# Designing a minibinder for a MerR family regulatory protein

Our target is a MerR family regulatory protein from Candidatus Kryptonia.

Target sequence: MIYYIKDLALRLGVSRVTIINWEKRGFLKKPKRDKNNRRIYTDDDIREILSLVRETDYFKNLKKYRRNKKSNQTG

Starting binder: QLSSLSEEELAEQIVIQVDKMPDEFEKANPKIFSDDEDEAKQDRKIESLDKKIDAWEDAVEAGLFKNEEAGAEALQALLQ

Folding the sequences together gives this model.
Amino acid sequence: MIYYIKDLALRLGVSRVTIINWEKRGFLKKPKRDKNNRRIYTDDDIREILSLVRETDYFKNLKKYRRNKKSNQTG
Amino acid sequence: QLSSLSEEELAEQIVIQVDKMPDEFEKANPKIFSDDEDEAKQDRKIESLDKKIDAWEDAVEAGLFKNEEAGAEALQALLQ
Repeated sequence: MIYYIKDLALRLGVSRVTIINWEKRGFLKKPKRDKNNRRIYTDDDIREILSLVRETDYFKNLKKYRRNKKSNQTG
Repeated sequence: QLSSLSEEELAEQIVIQVDKMPDEFEKANPKIFSDDEDEAKQDRKIESLDKKIDAWEDAVEAGLFKNEEAGAEALQALLQ
């Protein structure tokens, strides 16, 4: 089954802009696109992303990750 | 006492304010982020915003805003 970013956003409880920002920051892999340049997700993609977000302290603490990344790079 | 703020306290305030921006940006631009719009256009809008937020973060850390309210107003202005 093919899903779109709105379906992923609904399942995660976040906005589409949040998902796109996660992708650009490298927290999520870039999905395939259809002929209309829409992001497409398979059933496996949805399960993988939901598992990653729900089980990883990394995503539960995205605020702290951004802060810690900046702090670790201060000279 | 602004001089008592630590780097950790400043970073935490930056994260708190920036974390709101994705939802606010989508709310301010509902037509652009609709399901009917070209996702490449959405990507370009978000990339442009991210660059402006990065510049804003640098300005906060460099102490370029007079106070927290001035910084917050500048951040809000990025939403267009």

Nothing here was measured: every structure and every effect on binding comes from a prediction model.

## The binder's loop and its neighbours

Trial 1 introduces F33Y, E39R and I46L into the starting binder, our first template, and the variant is predicted to bind worse. In the template, F33 rests on target R16 and V17, I46 on target V17, I20 and K24, and E39 forms a salt bridge with target R39. Arginine at 39 would turn that attraction into repulsion, but the model cannot place this variant reliably, so that is an inference.

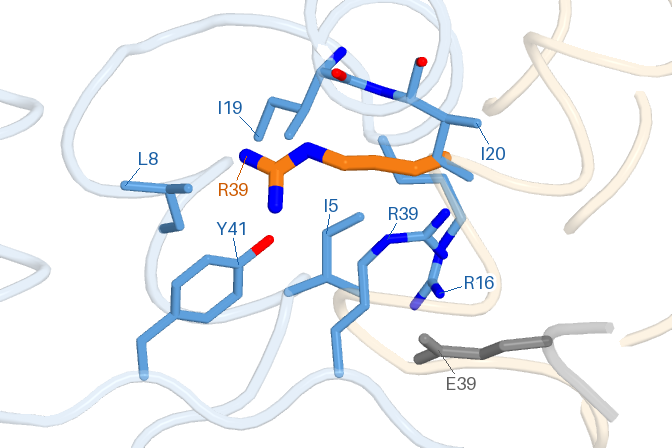
E39R near target R16 and R39, overlaid on the template's pose, with the old side chain gray, the new one orange and target residues blue. Each close-up shows one of several predicted models, with close polar atoms joined by dashes; some don't hold up in repeat predictions, and the text doesn't count them.

In trial 2, E39R comes with A40M and Q42N, and we again expect a weaker binder. No clear pose emerges. A40 and Q42 only graze the target, which casts suspicion on the charge reversal beside target R38 and R39.

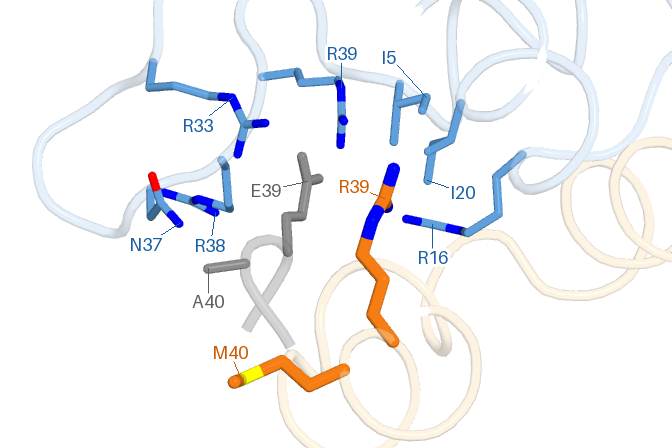
E39R and A40M near target N37, R38 and R39, overlaid on the template's pose.

Trial 3 combines E8L, E26A, F33M and D35E, and is inferior by the score, with an uncertain pose. E8 is peripheral, but alanine cannot make E26's hydrogen bond to the backbone of target R16, and methionine lacks F33's ring. D35E keeps its charge, though the extra length may misalign the salt bridges to target K6 and R16.

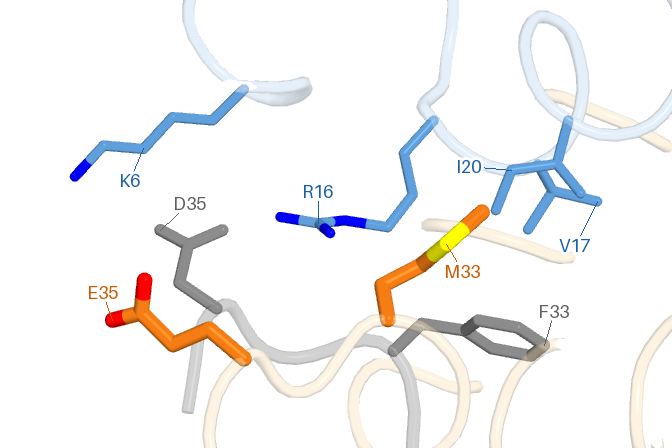
D35E and F33M near target K6, R16 and V17, overlaid on the template's pose.

## Along helix 2

With D38T and E61I, trial 4 is predicted to bind more weakly. In the template, D38 brushes target N36 and E61 lies against target K70. Losing two acids may matter against so basic a surface, but without a dependable pose, the contacts settle little.

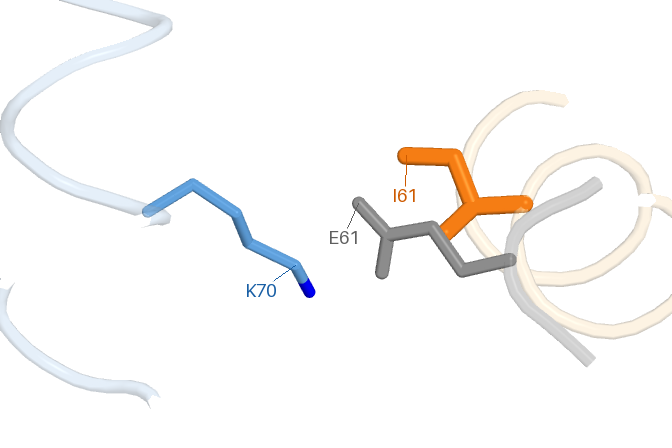
E61I beside target K70, overlaid on the template's pose.

Trial 5 pairs V18D with D43L, and predicted binding is worse. The variant has no convincing placement. V18 makes no lasting contact, whereas D43 forms salt bridges with target R33 and R39, which leucine cannot replace. An aspartate at 18 could also disturb the binder's own fold.

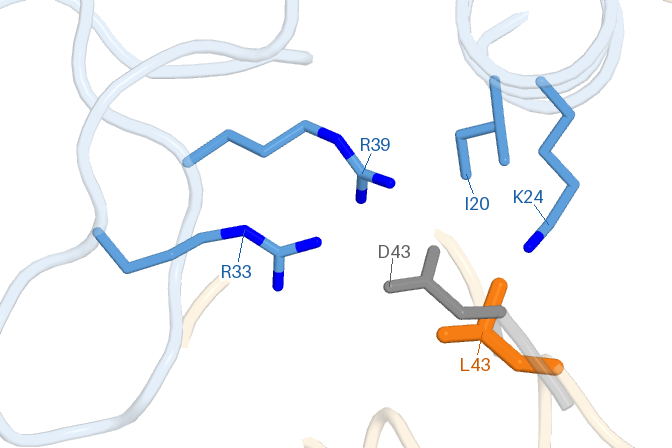
D43L near target R33 and R39, overlaid on the template's pose.

V18Y, F33D, A40Y and I53D make up trial 6, which is expected to be a weaker binder. Its pose is unresolved. Of the original residues, only F33 engages the target substantially, and aspartate is a poor partner for the nonpolar target V17. The other mutations could contribute too.

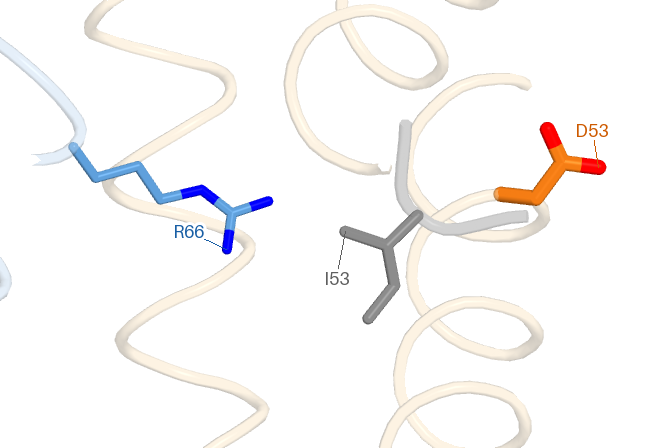
I53D near target R66, overlaid on the template's pose.

Trial 7 tries P22L, I46V and E61R, and is predicted to bind worse, again without a trustworthy pose. P22 sits on target V17 and T18, and I46 on V17, I20 and K24; both positions stay nonpolar. E61R, however, puts a positive charge where the template meets target K70, a plausible source of repulsion.

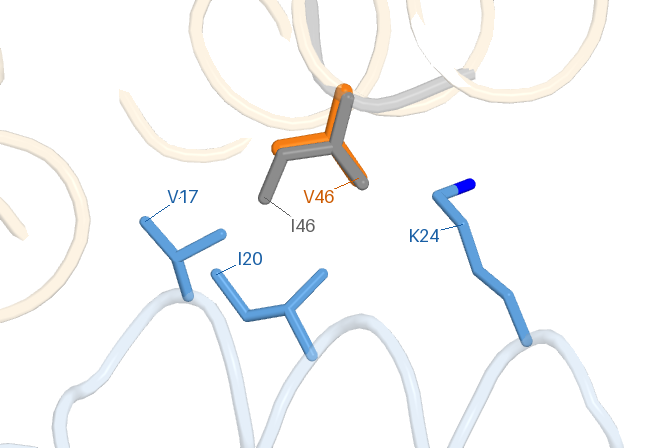
I46V near target V17, I20 and K24, overlaid on the template's pose.

In trial 8, I46V is paired with K20S, and the variant is predicted to bind better. The smaller valine keeps target V17 and I20 but lets go of K24. Binder E26 gains contact with target S15 and a hydrogen bond to the V17 backbone, while D50 gains one to target N21. Position 20 has no steady contact before or after, although serine removes a positive charge. We cannot divide the credit, and both mutations enter the template.

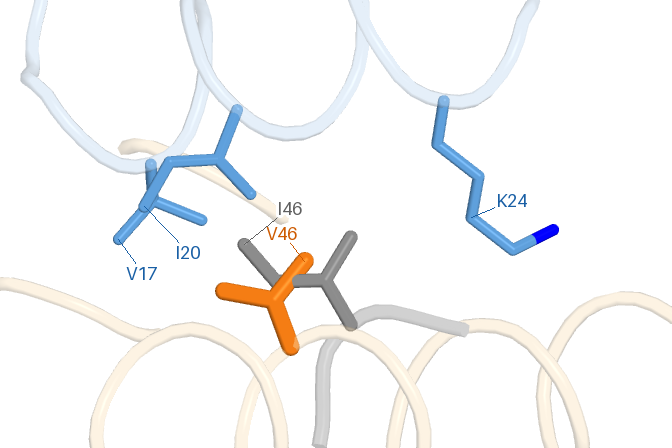
I46V beside target V17, I20 and K24.

## Around target R16 and V17

Trial 9 brings P22S, F25Y and F33I, and is predicted to bind far worse. All three original residues lie at target V17, F25 only lightly. Serine and tyrosine add hydroxyls near that nonpolar side chain, and isoleucine replaces a flat ring with a branched shape. Poorer packing is a reasonable guess, though no firm pose confirms it.

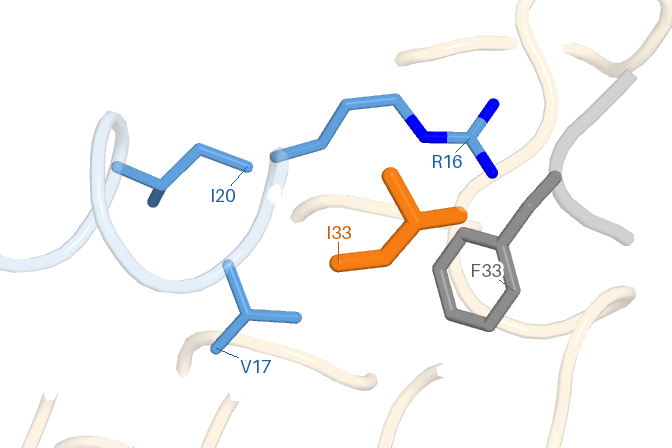
F33I near target R16, V17 and I20.

Next, trial 10 makes E12R, P22I, E26R and E39Q, giving what we expect to be a much weaker binder. The model finds no secure fit. Three acids disappear, two becoming arginines. E26R removes the carboxylate that accepts hydrogen bonds from the backbone of target R16 and V17, and E39Q gives up the salt bridge to target R39.

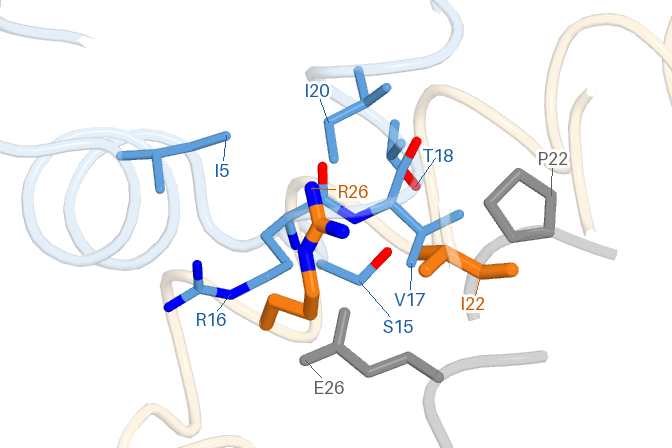
P22I and E26R near target S15, R16, V17 and T18, overlaid on the template's pose.

Trial 11, with P22I, E39V, A40L and D50N, is far inferior by the score, and its placement is uncertain. Valine at 39 can neither pair with target R39 nor hydrogen-bond to its backbone. D50N removes another charge, next to target N21 and K24. Position 22 stays nonpolar and A40 is marginal, but neither can be cleared.

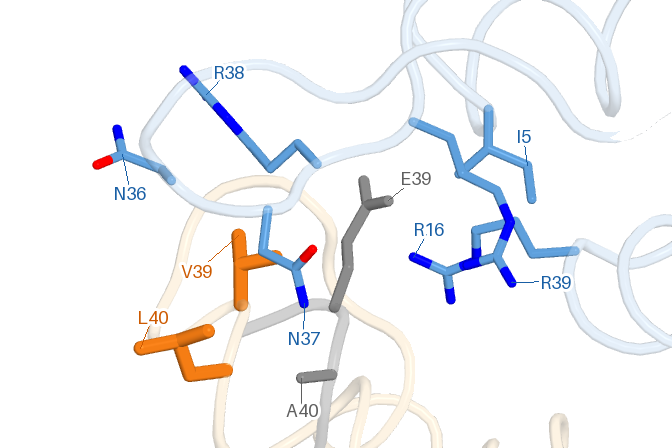
E39V and A40L near target N37, R38 and R39.

For trial 12, the mutations are D35Y and A40S, and predicted binding is far weaker. There is no reliable pose to inspect. Since A40 only skims target N37, the likelier cause is replacing D35, which bridges target K6 and R16, with a bulky neutral ring.

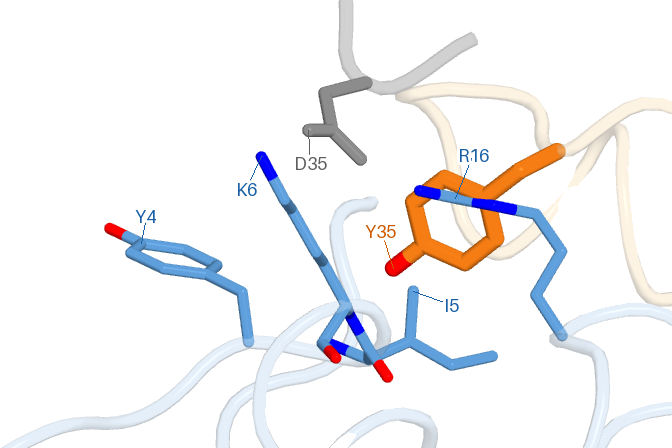
D35Y near target K6 and R16, overlaid on the template's pose.

## Helix 1 and the target's aromatic residues

Trial 13 introduces I16L, D19Y and P22L, and is predicted to bind more tightly. The binder shifts, and two positions without steady contacts now engage: L16 meets target F59, while Y19 lies against target W22 and Y58 and hydrogen-bonds to W22. L22 keeps proline's contacts with target V17 and T18 and adds N21. Binder I14 reaches target L62, and V15 trades K63 for Y58 and F59.

The gain probably comes from covering more nonpolar surface, though no mutation is isolated. All three join the template. Notice that P22L and I46V, both part of trial 7, have now each been accepted in different company.

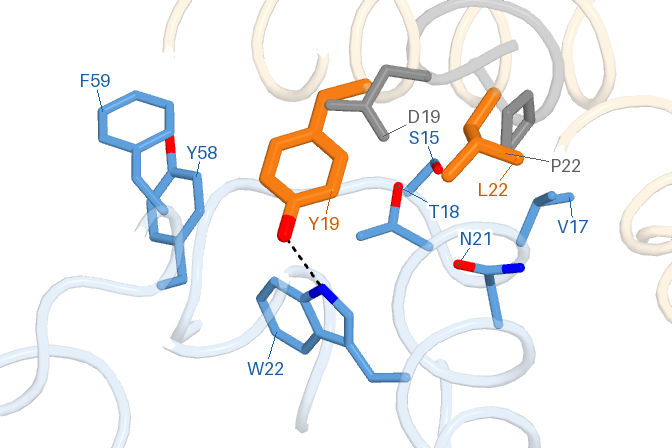
P22L and D19Y near target V17, T18, N21, W22 and Y58.

Trial 14 applies V15S, A40G, K45F and D54K, and is expected to be a stronger binder. The pose moves again. Position 15 leaves target Y58, F59 and L62 for N61, and Y19 loses Y58. Binder E12 gains a salt bridge with target K64, which L16 now touches too. G40 stays peripheral, and F45 makes no steady contact.

Position 54 gives up salt bridges with target R66 and K69 and now lies against R25, positive beside positive. That hardly explains an improvement; the repositioning of helix 1 may outweigh it. We carry all four mutations forward.

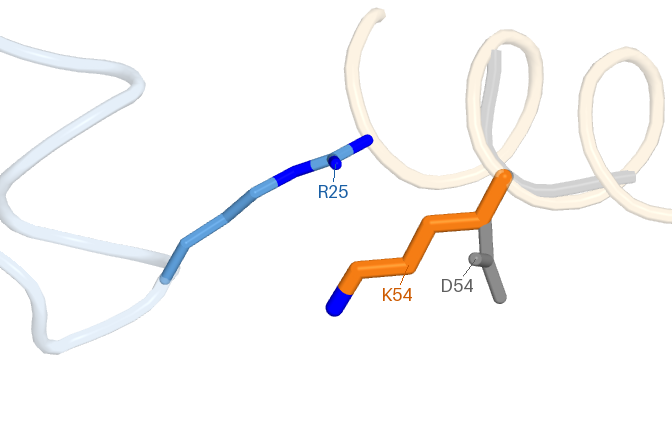
D54K beside target R25, with the old binder overlaid on the new pose.

## Helix 2 and the target's arginines

Trial 15 tests E39K, A72K and E73A, and is predicted to bind far more weakly, with no well-defined pose. A72 and E73, in helix 3, have no steady target contact, so the charge reversal facing target R39 is the leading suspect. Every variant that replaces E39 has fared worse, although each also carries other mutations.

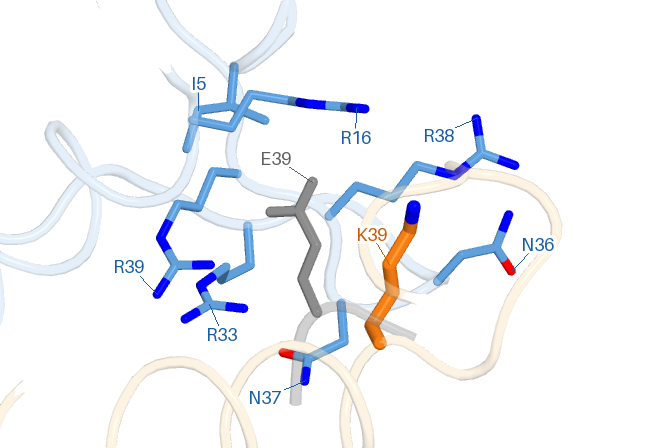
E39K near target R33, R38 and R39.

With S4E and I53L, trial 16 is predicted to bind about as well as the template. Position 4 remains out of steady contact. I53 grazes target R25, and leucine does much the same, also brushing N21. The template stays.

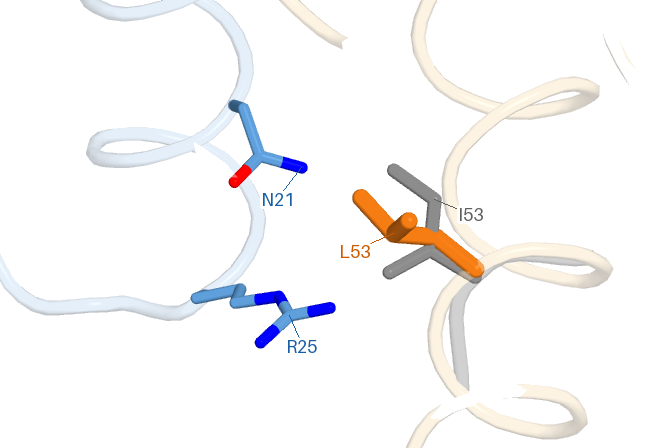
I53L near target N21 and R25.

Trial 17 pairs I53L with N67D, and predicted binding is essentially unchanged. L53 only skims target R25, and position 67 makes no steady contact either way. As in trial 16, the charge on K54 no longer sits close to R25, without evident benefit. Neither mutation is kept.

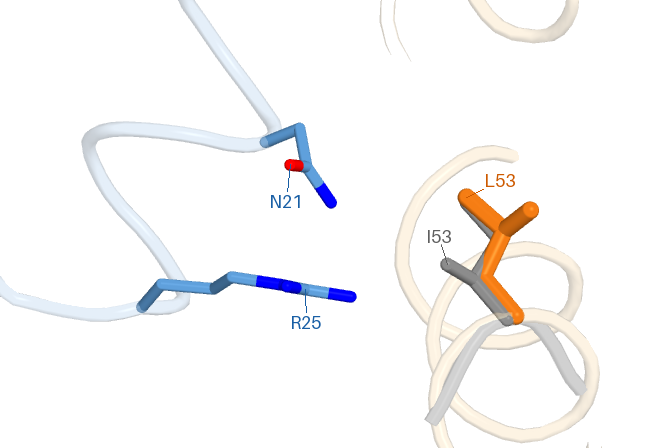
I53L, from the variant with N67D, near target N21 and R25.

## The whole interface

The best design is that of trial 14, carrying V15S, I16L, D19Y, K20S, P22L, A40G, K45F, I46V and D54K. It is predicted to bind far better than the starting binder, and its interface is modelled with confidence.

Final binder: QLSSLSEEELAEQISLQVYSMLDEFEKANPKIFSDDEDEGKQDRFVESLDKKIKAWEDAVEAGLFKNEEAGAEALQALLQ

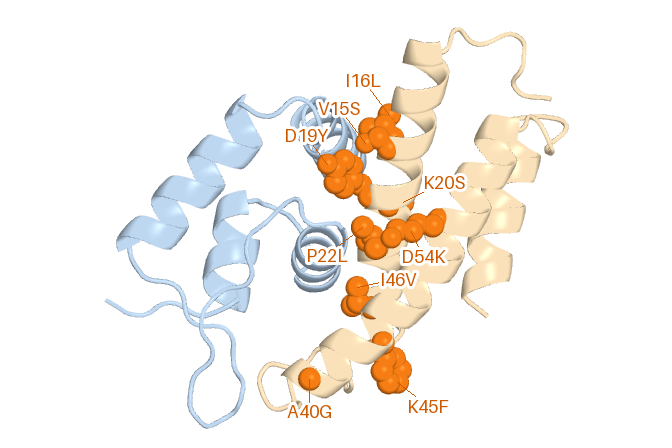
The final complex, with the target pale blue, the binder pale orange and side chains that differ from the start as orange spheres.

So what does this target want? The predictions favor nonpolar side chains around target V17: leucine at binder position 22, phenylalanine at 25 and 33, and valine at 46, which also reaches target I20. On helix 1, they favor L16 against target K64 and Y65, and an aromatic Y19 among target W22, L62 and Y65.

Around this packing, the modelled interface relies on acids. Binder D35 pairs with target K6 and R16, E39 with R39, and D43 with R33 and R39. D50 and E57 meet target R25, E12 meets K64, and D23 meets K69, while E26 accepts a hydrogen bond from the R16 backbone.

The predictions argue against removing the acids at 26, 35, 39 and 43, or the phenylalanine at 33. Positive charge deserves caution, particularly at 39, though it is tolerated at 54. Because every trial changes several residues, these preferences are inferred from combinations, and none is established for a single mutation.